The starting design was a nanobody set against a thioredoxin family protein from Mycoplasmatota.

Target: MSVMLINTTKENIKNGLDSGIKILNFHASWCPPCKMLKPVLEELVEKQNIDIYRIDVDEDRDFAKEKQITSIPVTFIYKDGKEVTKLLGYMSYENLLNEINKIK

Starting nanobody: QVQLQESGGGLVAAGGSLRLSCAASGNISSIYATGWYRQAPGKERELVASITWDGTTNYADSVKGRFTISRDNAKNTVYLAMASLKPEDTAVYYCAASSVATLDGRYDSESLYSYWGQGTQVTVSS

The predicted pose of the binder on its target:
Amino acid sequence: MSVMLINTTKENIKNGLDSGIKILNFHASWCPPCKMLKPVLEELVEKQNIDIYRIDVDEDRDFAKEKQITSIPVTFIYKDGKEVTKLLGYMSYENLLNEINKIK
Amino acid sequence: QVQLQESGGGLVAAGGSLRLSCAASGNISSIYATGWYRQAPGKERELVASITWDGTTNYADSVKGRFTISRDNAKNTVYLAMASLKPEDTAVYYCAASSVATLDGRYDSESLYSYWGQGTQVTVSS
């Protein structure tokens, strides 16, 4: 079972964004809308079989800076290693799934 | 989704007071900040006041000391108490809500607000 919601850092993603549809999410433990988004991301993993990498901005400040993160949560959708969508803030499972389906 | 409904607008004489209400419904747990914007005829929409989940407030310089933003969590309502009203305060007032936490604590950019009410007219007669 390789499909997971993965709390990680940039270094540990390695090639994880390079193929298929993948999600990169920036959050922090103190962030209430991030906490609301987590179960939405868990539902995506379960129902859509999409790997999701979660970056805590307090644990990987360099990656947050590289991606120019100024507010959280931020969700990037990757297709075959290429960032194709940037979504700001909380959104429902249905809305997030709709954004993903535009890319499939 | 979050729905916002403003109320409390109307006609008031200069020097008077008015309280606007912004009632939120839907997925209100996702709201981190609420702002009041206003737009006068022929002018750009501007932030008047904002309040975050943790109670931090900000005000435009033009309303400091006269306007107070507050929140009643039990009613899911944010208020804008407006005192010492001037004709220059005449505008459509919009409630807006943000579902992000900013890293610098600022909420004056319109792009941070995903949910907007329909607006309520405030007219201050001289």
């Amino acid at each position: 079972m390789s499909v997971m919601l993965i709390n990680t850092t940039k270094e540990n993603i390695k090639n994880g964004l390079d193929s298929g549809i993948k999600i990169l999410n920036f959050h922090a433990s103190w962030c209430p809308p991030c906490k609301m988004l987590k179960p939405v991301l868990e539902e995506l993993v379960e129902k859509q079989n999409i790997d999701i990498y979660r970056i805590d901005v307090d644990e990987d400040r360099d990656f947050a800076k590289e991606k120019q993160i100024t507010s959280i949560p931020v969700t990037f959708i990757y297709k075959d290693g290429k960032e194709v969508t940037k979504l700001l803030g909380y959104m429902s499972y249905e809305n997030l799934l709709n954004e993903i389906n535009k890319i499939k | 989704q979050v729905q916002l409904q403003e109320s409390g607008g109307g006609l008031v004489a200069a020097g008077g007071s008015l309280r606007l209400s912004c009632a939120a419904s839907g997925n209100i747990s996702s709201i981190y900040a609420t702002g009041w914007y206003r737009q006068a005829p022929g002018k750009e929409r501007e932030l008047v006041a904002s309040i975050t989940w943790d109670g931090t407030t900000n005000y435009a310089d033009s309303v400091k000391g006269r306007f107070t933003i507050s929140r009643d969590n039990a009613k899911n309502t944010v208020y804008l108490a407006m005192a010492s009203l001037k004709p220059e305060d005449t505008a459509v007032y919009y409630c807006a809500a943000s579902s992000v936490a900013t890293l610098d604590g600022r909420y004056d950019s319109e792009s941070l607000y995903s949910y907007w009410g329909q607006g309520t007219q405030v007219t201050v007669s001289s």

All structures were computed, and every outcome rests on a prediction of interface quality rather than a measurement. Numbering runs sequentially along each chain, following no antibody scheme, and residues belong to the binder unless marked as the target's.

CDR3 lay along the target's loops, where Ser99, Ala101 and Leu103 made backbone-to-backbone hydrogen bonds with target Tyr90, Ile72 and Thr70, respectively. Ala101 and Leu103 also rested against target Trp30. CDR1 reached target Pro32, Pro33, Met36 and Tyr90, while Trp53 of CDR2 leaned on target Pro32. This design served as the first lead.

## Design 1: position 29

Computationally, the binder carrying glycine in place of Ser29 bound comparably to the current lead, and the substitution was not kept. The serine, in CDR1, had rested on target Met36, which glycine only grazed. That small contact apparently contributed little.

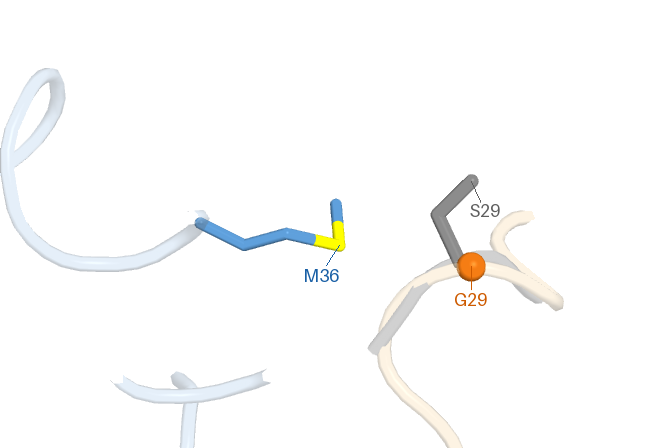
Glycine in place of Ser29 near target Met36, with the old side chain gray, the new residue orange and the target blue. Dashes in these pictures mark polar contacts in a single prediction; the text goes by what most predictions agree on, which may be fewer bonds.

## Design 2: positions 29 and 101

With methionine in place of Ser29 and tryptophan in place of Ala101, the predicted hold on the target was far looser than the current lead's. No reliable pose emerged. Alanine had fitted against target Trp30 while bonding to the backbone of target Ile72, and a bulky indole may not fit there, although the methionine could share the blame.

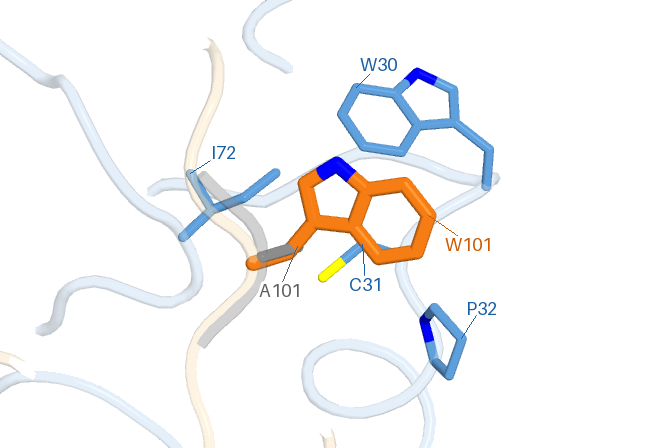
Tryptophan in place of Ala101, with target Trp30, Cys31, Pro32 and Ile72.

## Design 3: positions 27, 30 and 101

Tyrosine in place of both Asn27 and Ser30, with asparagine in place of Ala101, gave a binder expected to be far weaker than the current lead. It could not be placed with confidence. Two small CDR1 residues touching target Tyr90 had become large rings, and a methyl against target Trp30 had become a polar side chain; any of these could have been responsible.

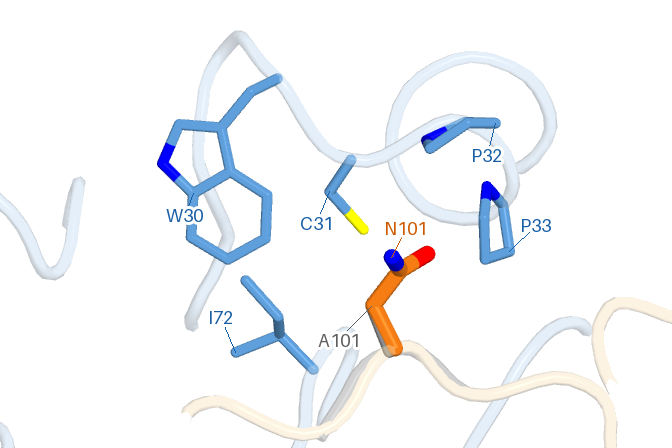
Asparagine in place of Ala101, with target Trp30, Pro32 and Ile72.

## Design 4: position 99

The binder carrying arginine in place of Ser99 was computed to bind about as well as the current lead, which stayed unchanged. Arginine preserved both hydrogen bonds to the backbone of target Tyr90, while its packing shifted to target Gly89. Such tolerance suggested that the main chain mattered more here than side-chain size.

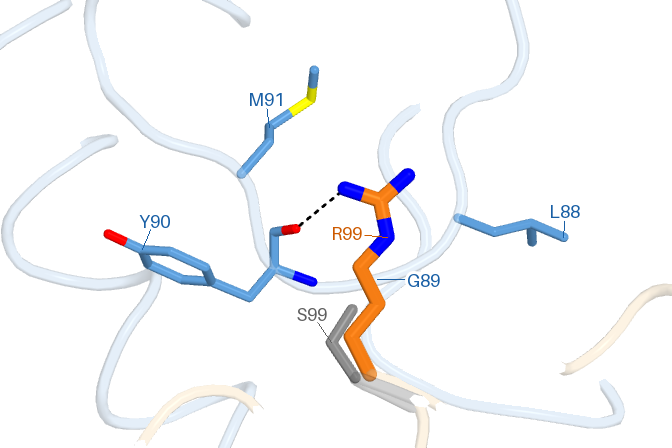
Arginine in place of Ser99, with target Leu88, Gly89, Tyr90 and Met91.

## Design 5: positions 27, 53 and 101

Phenylalanine in place of Asn27, glycine in place of Trp53 and glutamate in place of Ala101 loosened the modelled hold relative to the current lead. Phenylalanine traded a hydrogen bond to target Tyr90 for packing against target Met36 and Tyr90, while glycine gave up target Pro32. Glutamate retained alanine's contacts, so a longer side chain could fit, though perhaps at the cost of partly burying a charge. Ser29 also lost target Met36, and Leu103 lost target Ile69. No single cause could be isolated.

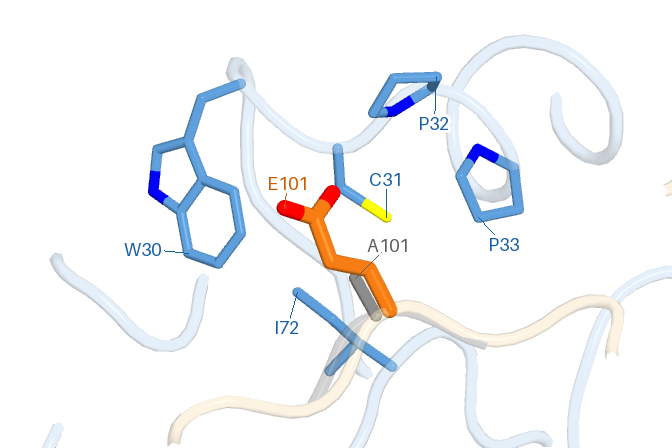
Glutamate in place of Ala101, with target Trp30, Pro32 and Ile72.

## Design 6: positions 30 and 100

Threonine in place of both Ser30 and Val100 gave a binder predicted to be tighter than the current lead, and both substitutions were carried forward. Thr30 stayed against target Tyr90. Thr100 kept valine's contact with target Leu88 but not with target Ser71, and Ser29 eased off target Met36. The contacts did not explain the gain. An added methyl at 30 or a hydroxyl at 100 might have suited the surroundings better.

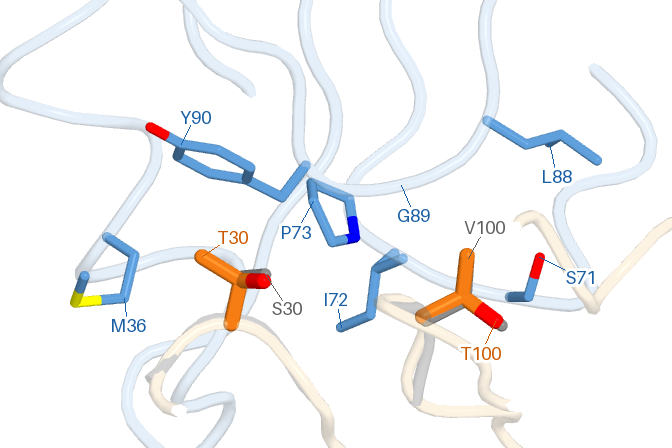
Threonine in place of Val100 and Ser30, with target Met36, Ser71, Leu88 and Tyr90.

## Design 7: positions 27 and 112

In the computation, the binder carrying valine in place of Asn27 and methionine in place of Leu112 compared unfavorably with the current lead. Asparagine had by now only brushed target Tyr90, and valine made no lasting contact. In CDR3, methionine skimmed target Ser71 just as leucine had. Losing an amide able to hydrogen-bond may have mattered, but such faint contacts were weak evidence.

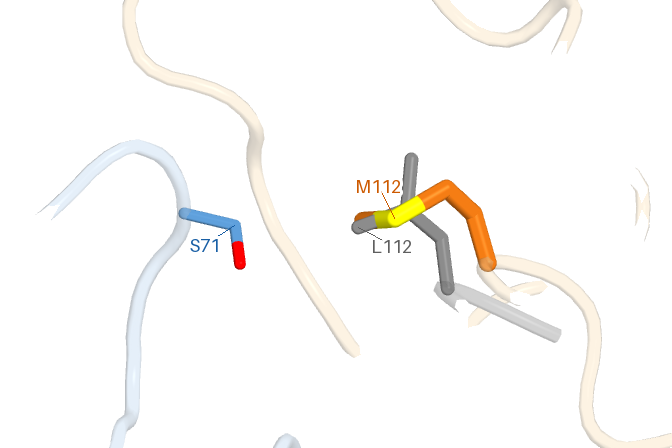
Methionine in place of Leu112, with target Ser71.

## Design 8: positions 29, 53 and 56

With glycine in place of Ser29, phenylalanine in place of Trp53 and serine in place of Thr56, the predicted hold was firmer than the current lead's, and all three were kept. Phenylalanine covered target Pro32 with a smaller ring; aromatic faces generally pair well with proline. Position 29 still grazed target Met36, and position 56 in CDR2 still had no steady partner. Asn27 regained its hydrogen bond to target Tyr90, suggesting that the loops had settled differently, though the credit could not be divided.

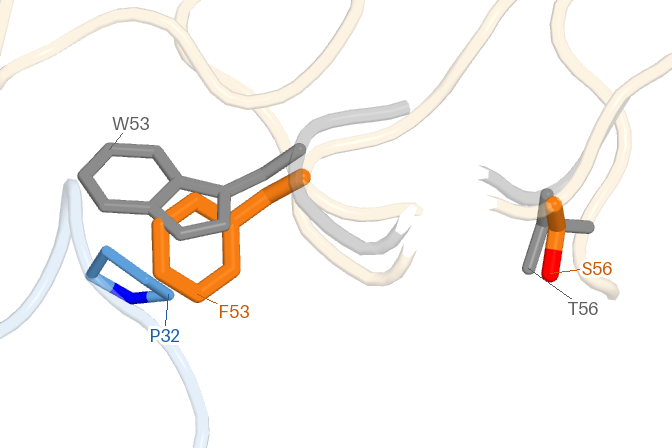
Phenylalanine in place of Trp53 and serine in place of Thr56, with target Pro32.

## Design 9: positions 99 and 111

Alanine in place of Ser99 and glutamine in place of Ser111 left the binder looser, by prediction, than the current lead. Alanine lacked the hydroxyl for serine's bond to the backbone of target Tyr90, but still lay against that residue and bonded to it through the main chain. Glutamine, farther along CDR3, just reached target Leu88, where serine had made no steady contact. Either substitution could have caused the loss.

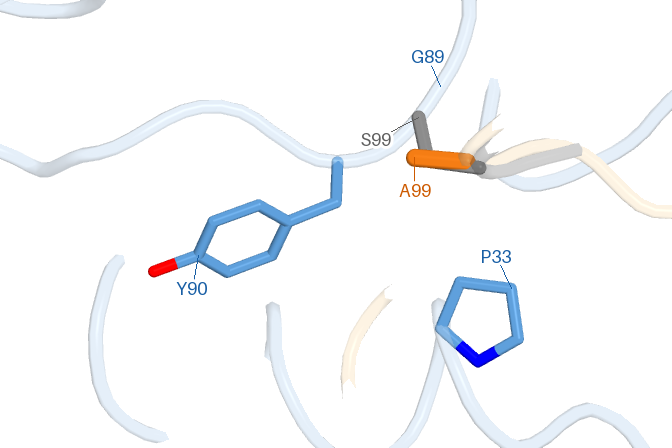
Alanine in place of Ser99, with target Pro33, Gly89 and Tyr90.

## Design 10: positions 101 and 103

Computationally, the binder carrying proline in place of Ala101 and valine in place of Leu103 bound far less well than the current lead. Its pose was too uncertain to read. Proline has no backbone NH and restricts loop shape, which could have disrupted the pairing with target Ile72. Valine, being shorter, may have failed to reach across target Trp30, Ile69, Thr70 and Ile72 as leucine had.

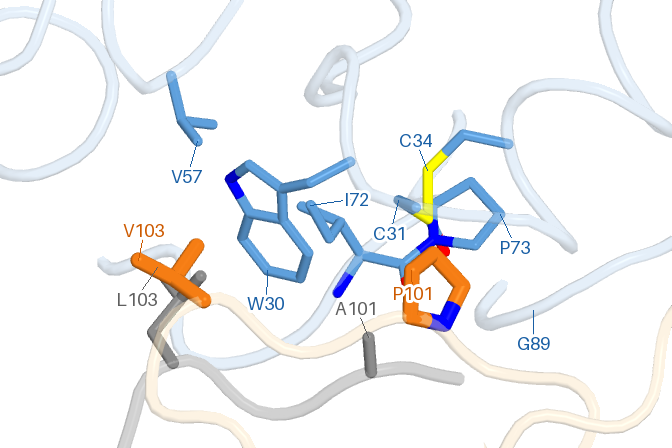
Proline in place of Ala101 and valine in place of Leu103, laid onto the earlier design's pose, with target Trp30, Val57 and Ile72.

## Design 11: positions 104 and 111

Glutamine in place of Asp104 and valine in place of Ser111 made the modelled hold far looser than the current lead's. Locally, little changed: position 104 still brushed target Thr70, and 111 had no steady partner. Elsewhere, Leu103 gained target Val57, but Asn27 and Ser99 each lost a hydrogen bond to target Tyr90, and Tyr32 left target Pro32. The effect was plausibly indirect, through the shape of CDR3.

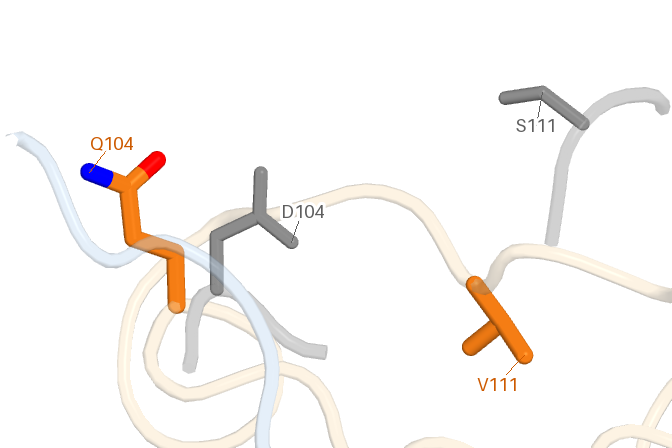
Glutamine in place of Asp104 and valine in place of Ser111, with no target residue near enough to draw.

## Design 12: position 107

Methionine in place of Tyr107 gave a binder expected to be tighter than the current lead, which it replaced. Neither side chain at this CDR3 position steadily touched the target. Thr100 picked up target Ser71, while Tyr32 lost target Pro32. The gain belonged to this one substitution, but the contacts did not show why; a shift in how the loop folded was one possibility.

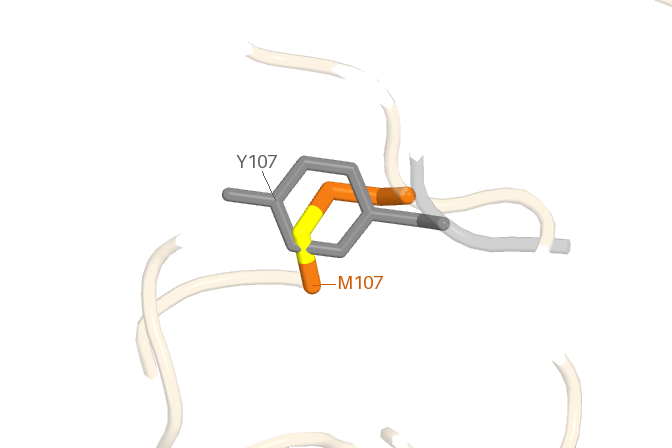
Methionine in place of Tyr107, with no target residue near enough to draw.

## Design 13: position 103

The binder carrying glutamine in place of Leu103 was computed to bind far more weakly than the current lead. The backbone bond to target Thr70 survived, but packing against target Trp30, Ile69, Thr70 and Ile72 gave way to contact with target Val57. This largely nonpolar patch probably suited leucine's hydrocarbon much better than an amide, which is costly to pull out of water.

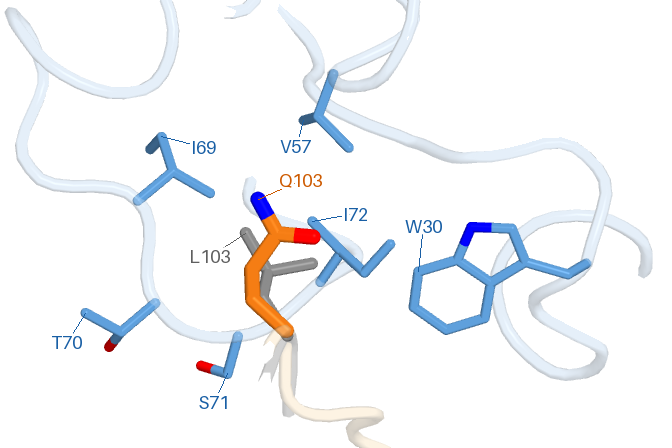
Glutamine in place of Leu103, with target Trp30, Val57, Ile69, Thr70 and Ile72.

## Design 14: positions 99 and 103

With glycine in place of Ser99 and arginine in place of Leu103, the predicted grip was far looser than the current lead's. Glycine kept only the main-chain bond to target Tyr90. Arginine still touched target Trp30 and formed a salt bridge with target Asp58, but approached the like charge of target Arg61 and lost leucine's other contacts, including the backbone bond. Thr100 left target Ser71 and Ala101 left target Trp30, though Tyr32 regained target Pro32. Given the glutamine result, removing leucine seemed the likelier cause.

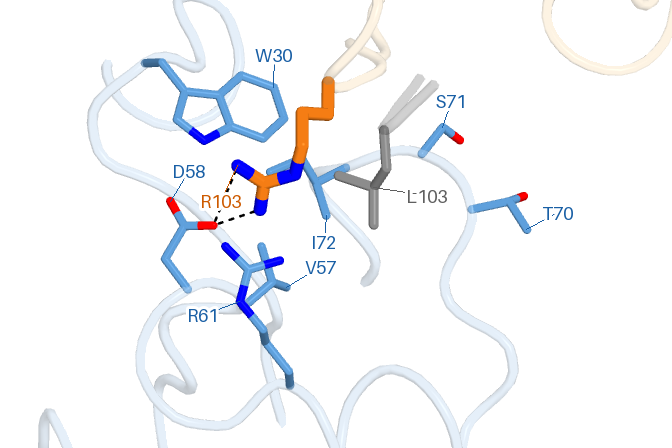
Arginine in place of Leu103, with target Trp30, Asp58, Arg61 and Thr70.

## Design 15: position 53

Tyrosine in place of Phe53 gave predicted binding on par with the current lead, so phenylalanine stayed. The ring remained on target Pro32, and tyrosine added a hydrogen bond to the backbone of target Trp30. That bond may only have repaid the hydroxyl's lost bonds to water.

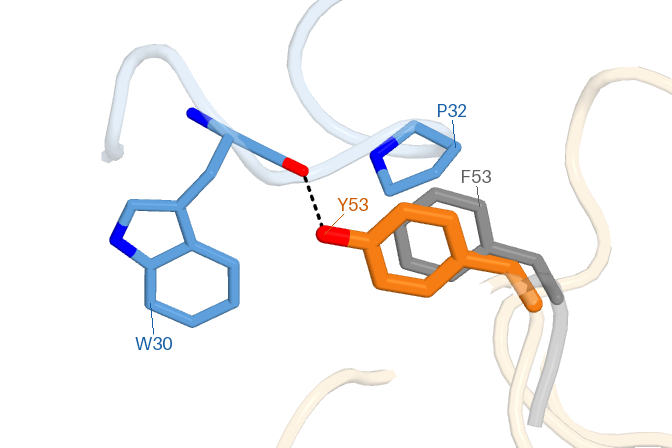
Tyrosine in place of Phe53, with target Trp30 and Pro32.

## Design 16: position 32

Computationally, the binder carrying threonine in place of Tyr32 compared very unfavorably with the current lead. Threonine still met target Pro33, but Asn27 lost its bond to target Tyr90 and Thr100 slipped from target Ser71. The large CDR1 ring may have both covered the proline better and braced the neighboring loops.

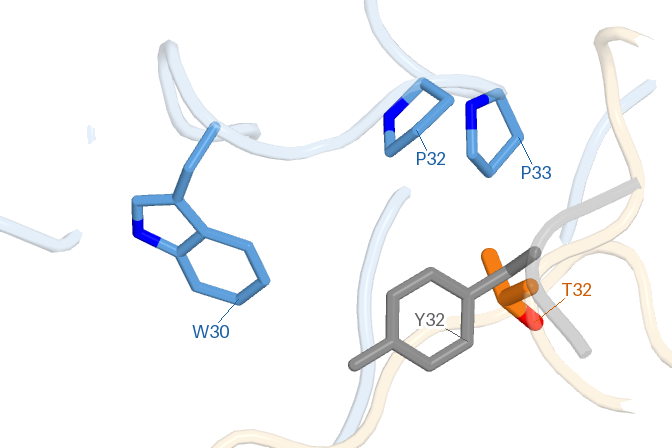
Threonine in place of Tyr32, with target Trp30, Pro32 and Pro33.

## Design 17: positions 99 and 109

Alanine in place of Ser99 and aspartate in place of Ser109 made the predicted hold firmer than the current lead's, and both were kept. Alanine preserved the main-chain bond to target Tyr90 but lost the hydroxyl's. Position 109 in CDR3 had no steady target contact before or after, and Thr100 left target Ser71, so the contacts did not account for the gain. Since Ala99 had also appeared in the unfavorable design 9, the accompanying substitution or the changed background presumably made the difference.

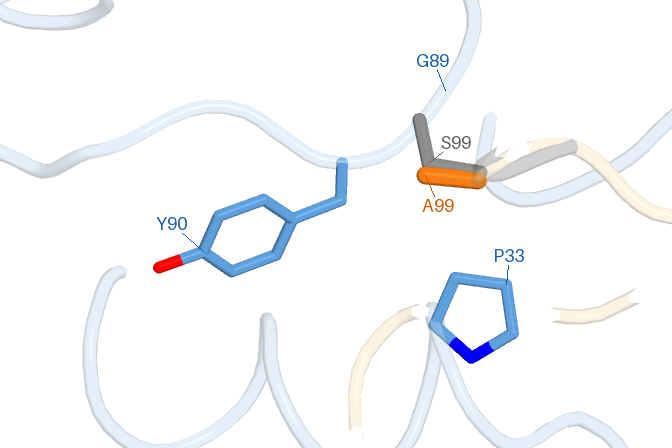
Alanine in place of Ser99, with target Pro33, Gly89 and Tyr90.

## The final design and the target's preferences

Design 17 was the best overall, with a confidently modelled interface and predicted binding far better than at the start. It carried Gly29, Thr30, Phe53, Ser56, Ala99, Thr100, Met107 and Asp109.

Final nanobody: QVQLQESGGGLVAAGGSLRLSCAASGNIGTIYATGWYRQAPGKERELVASITFDGSTNYADSVKGRFTISRDNAKNTVYLAMASLKPEDTAVYYCAASATATLDGRMDDESLYSYWGQGTQVTVSS

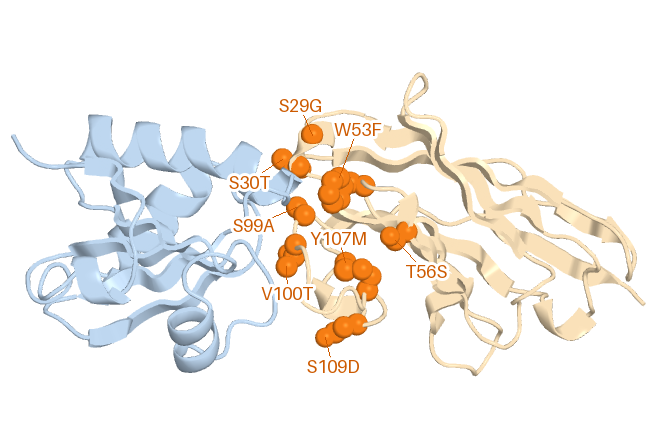
The final complex, with the target pale blue, the binder pale orange and side chains that differ from the start as orange spheres.

The predictions favored a CDR3 whose backbone paired with target Tyr90, Ile72 and Thr70 through positions 99, 101 and 103. Leucine suited the nonpolar patch at 103, and alanine remained at 101 against target Trp30, although its alternatives were tested only in combinations. Position 99 was more permissive, accepting serine, arginine or alanine.

Around that core, the predictions favored aromatic rings on the target's prolines: Tyr32 on target Pro33, and phenylalanine or tyrosine at 53 on target Pro32. Asn27 supplied a hydrogen bond to target Tyr90, and Thr30 lay against target Met36 and Tyr90.

They argued against polar or charged residues at 103 and a small replacement for Tyr32, and less cleanly against replacing Ala101, Asn27, Asp104 or Ser111, or removing the ring at 53. An added hydrogen bond or salt bridge did not ensure better predicted binding, whereas Met107 improved it without steadily touching the target.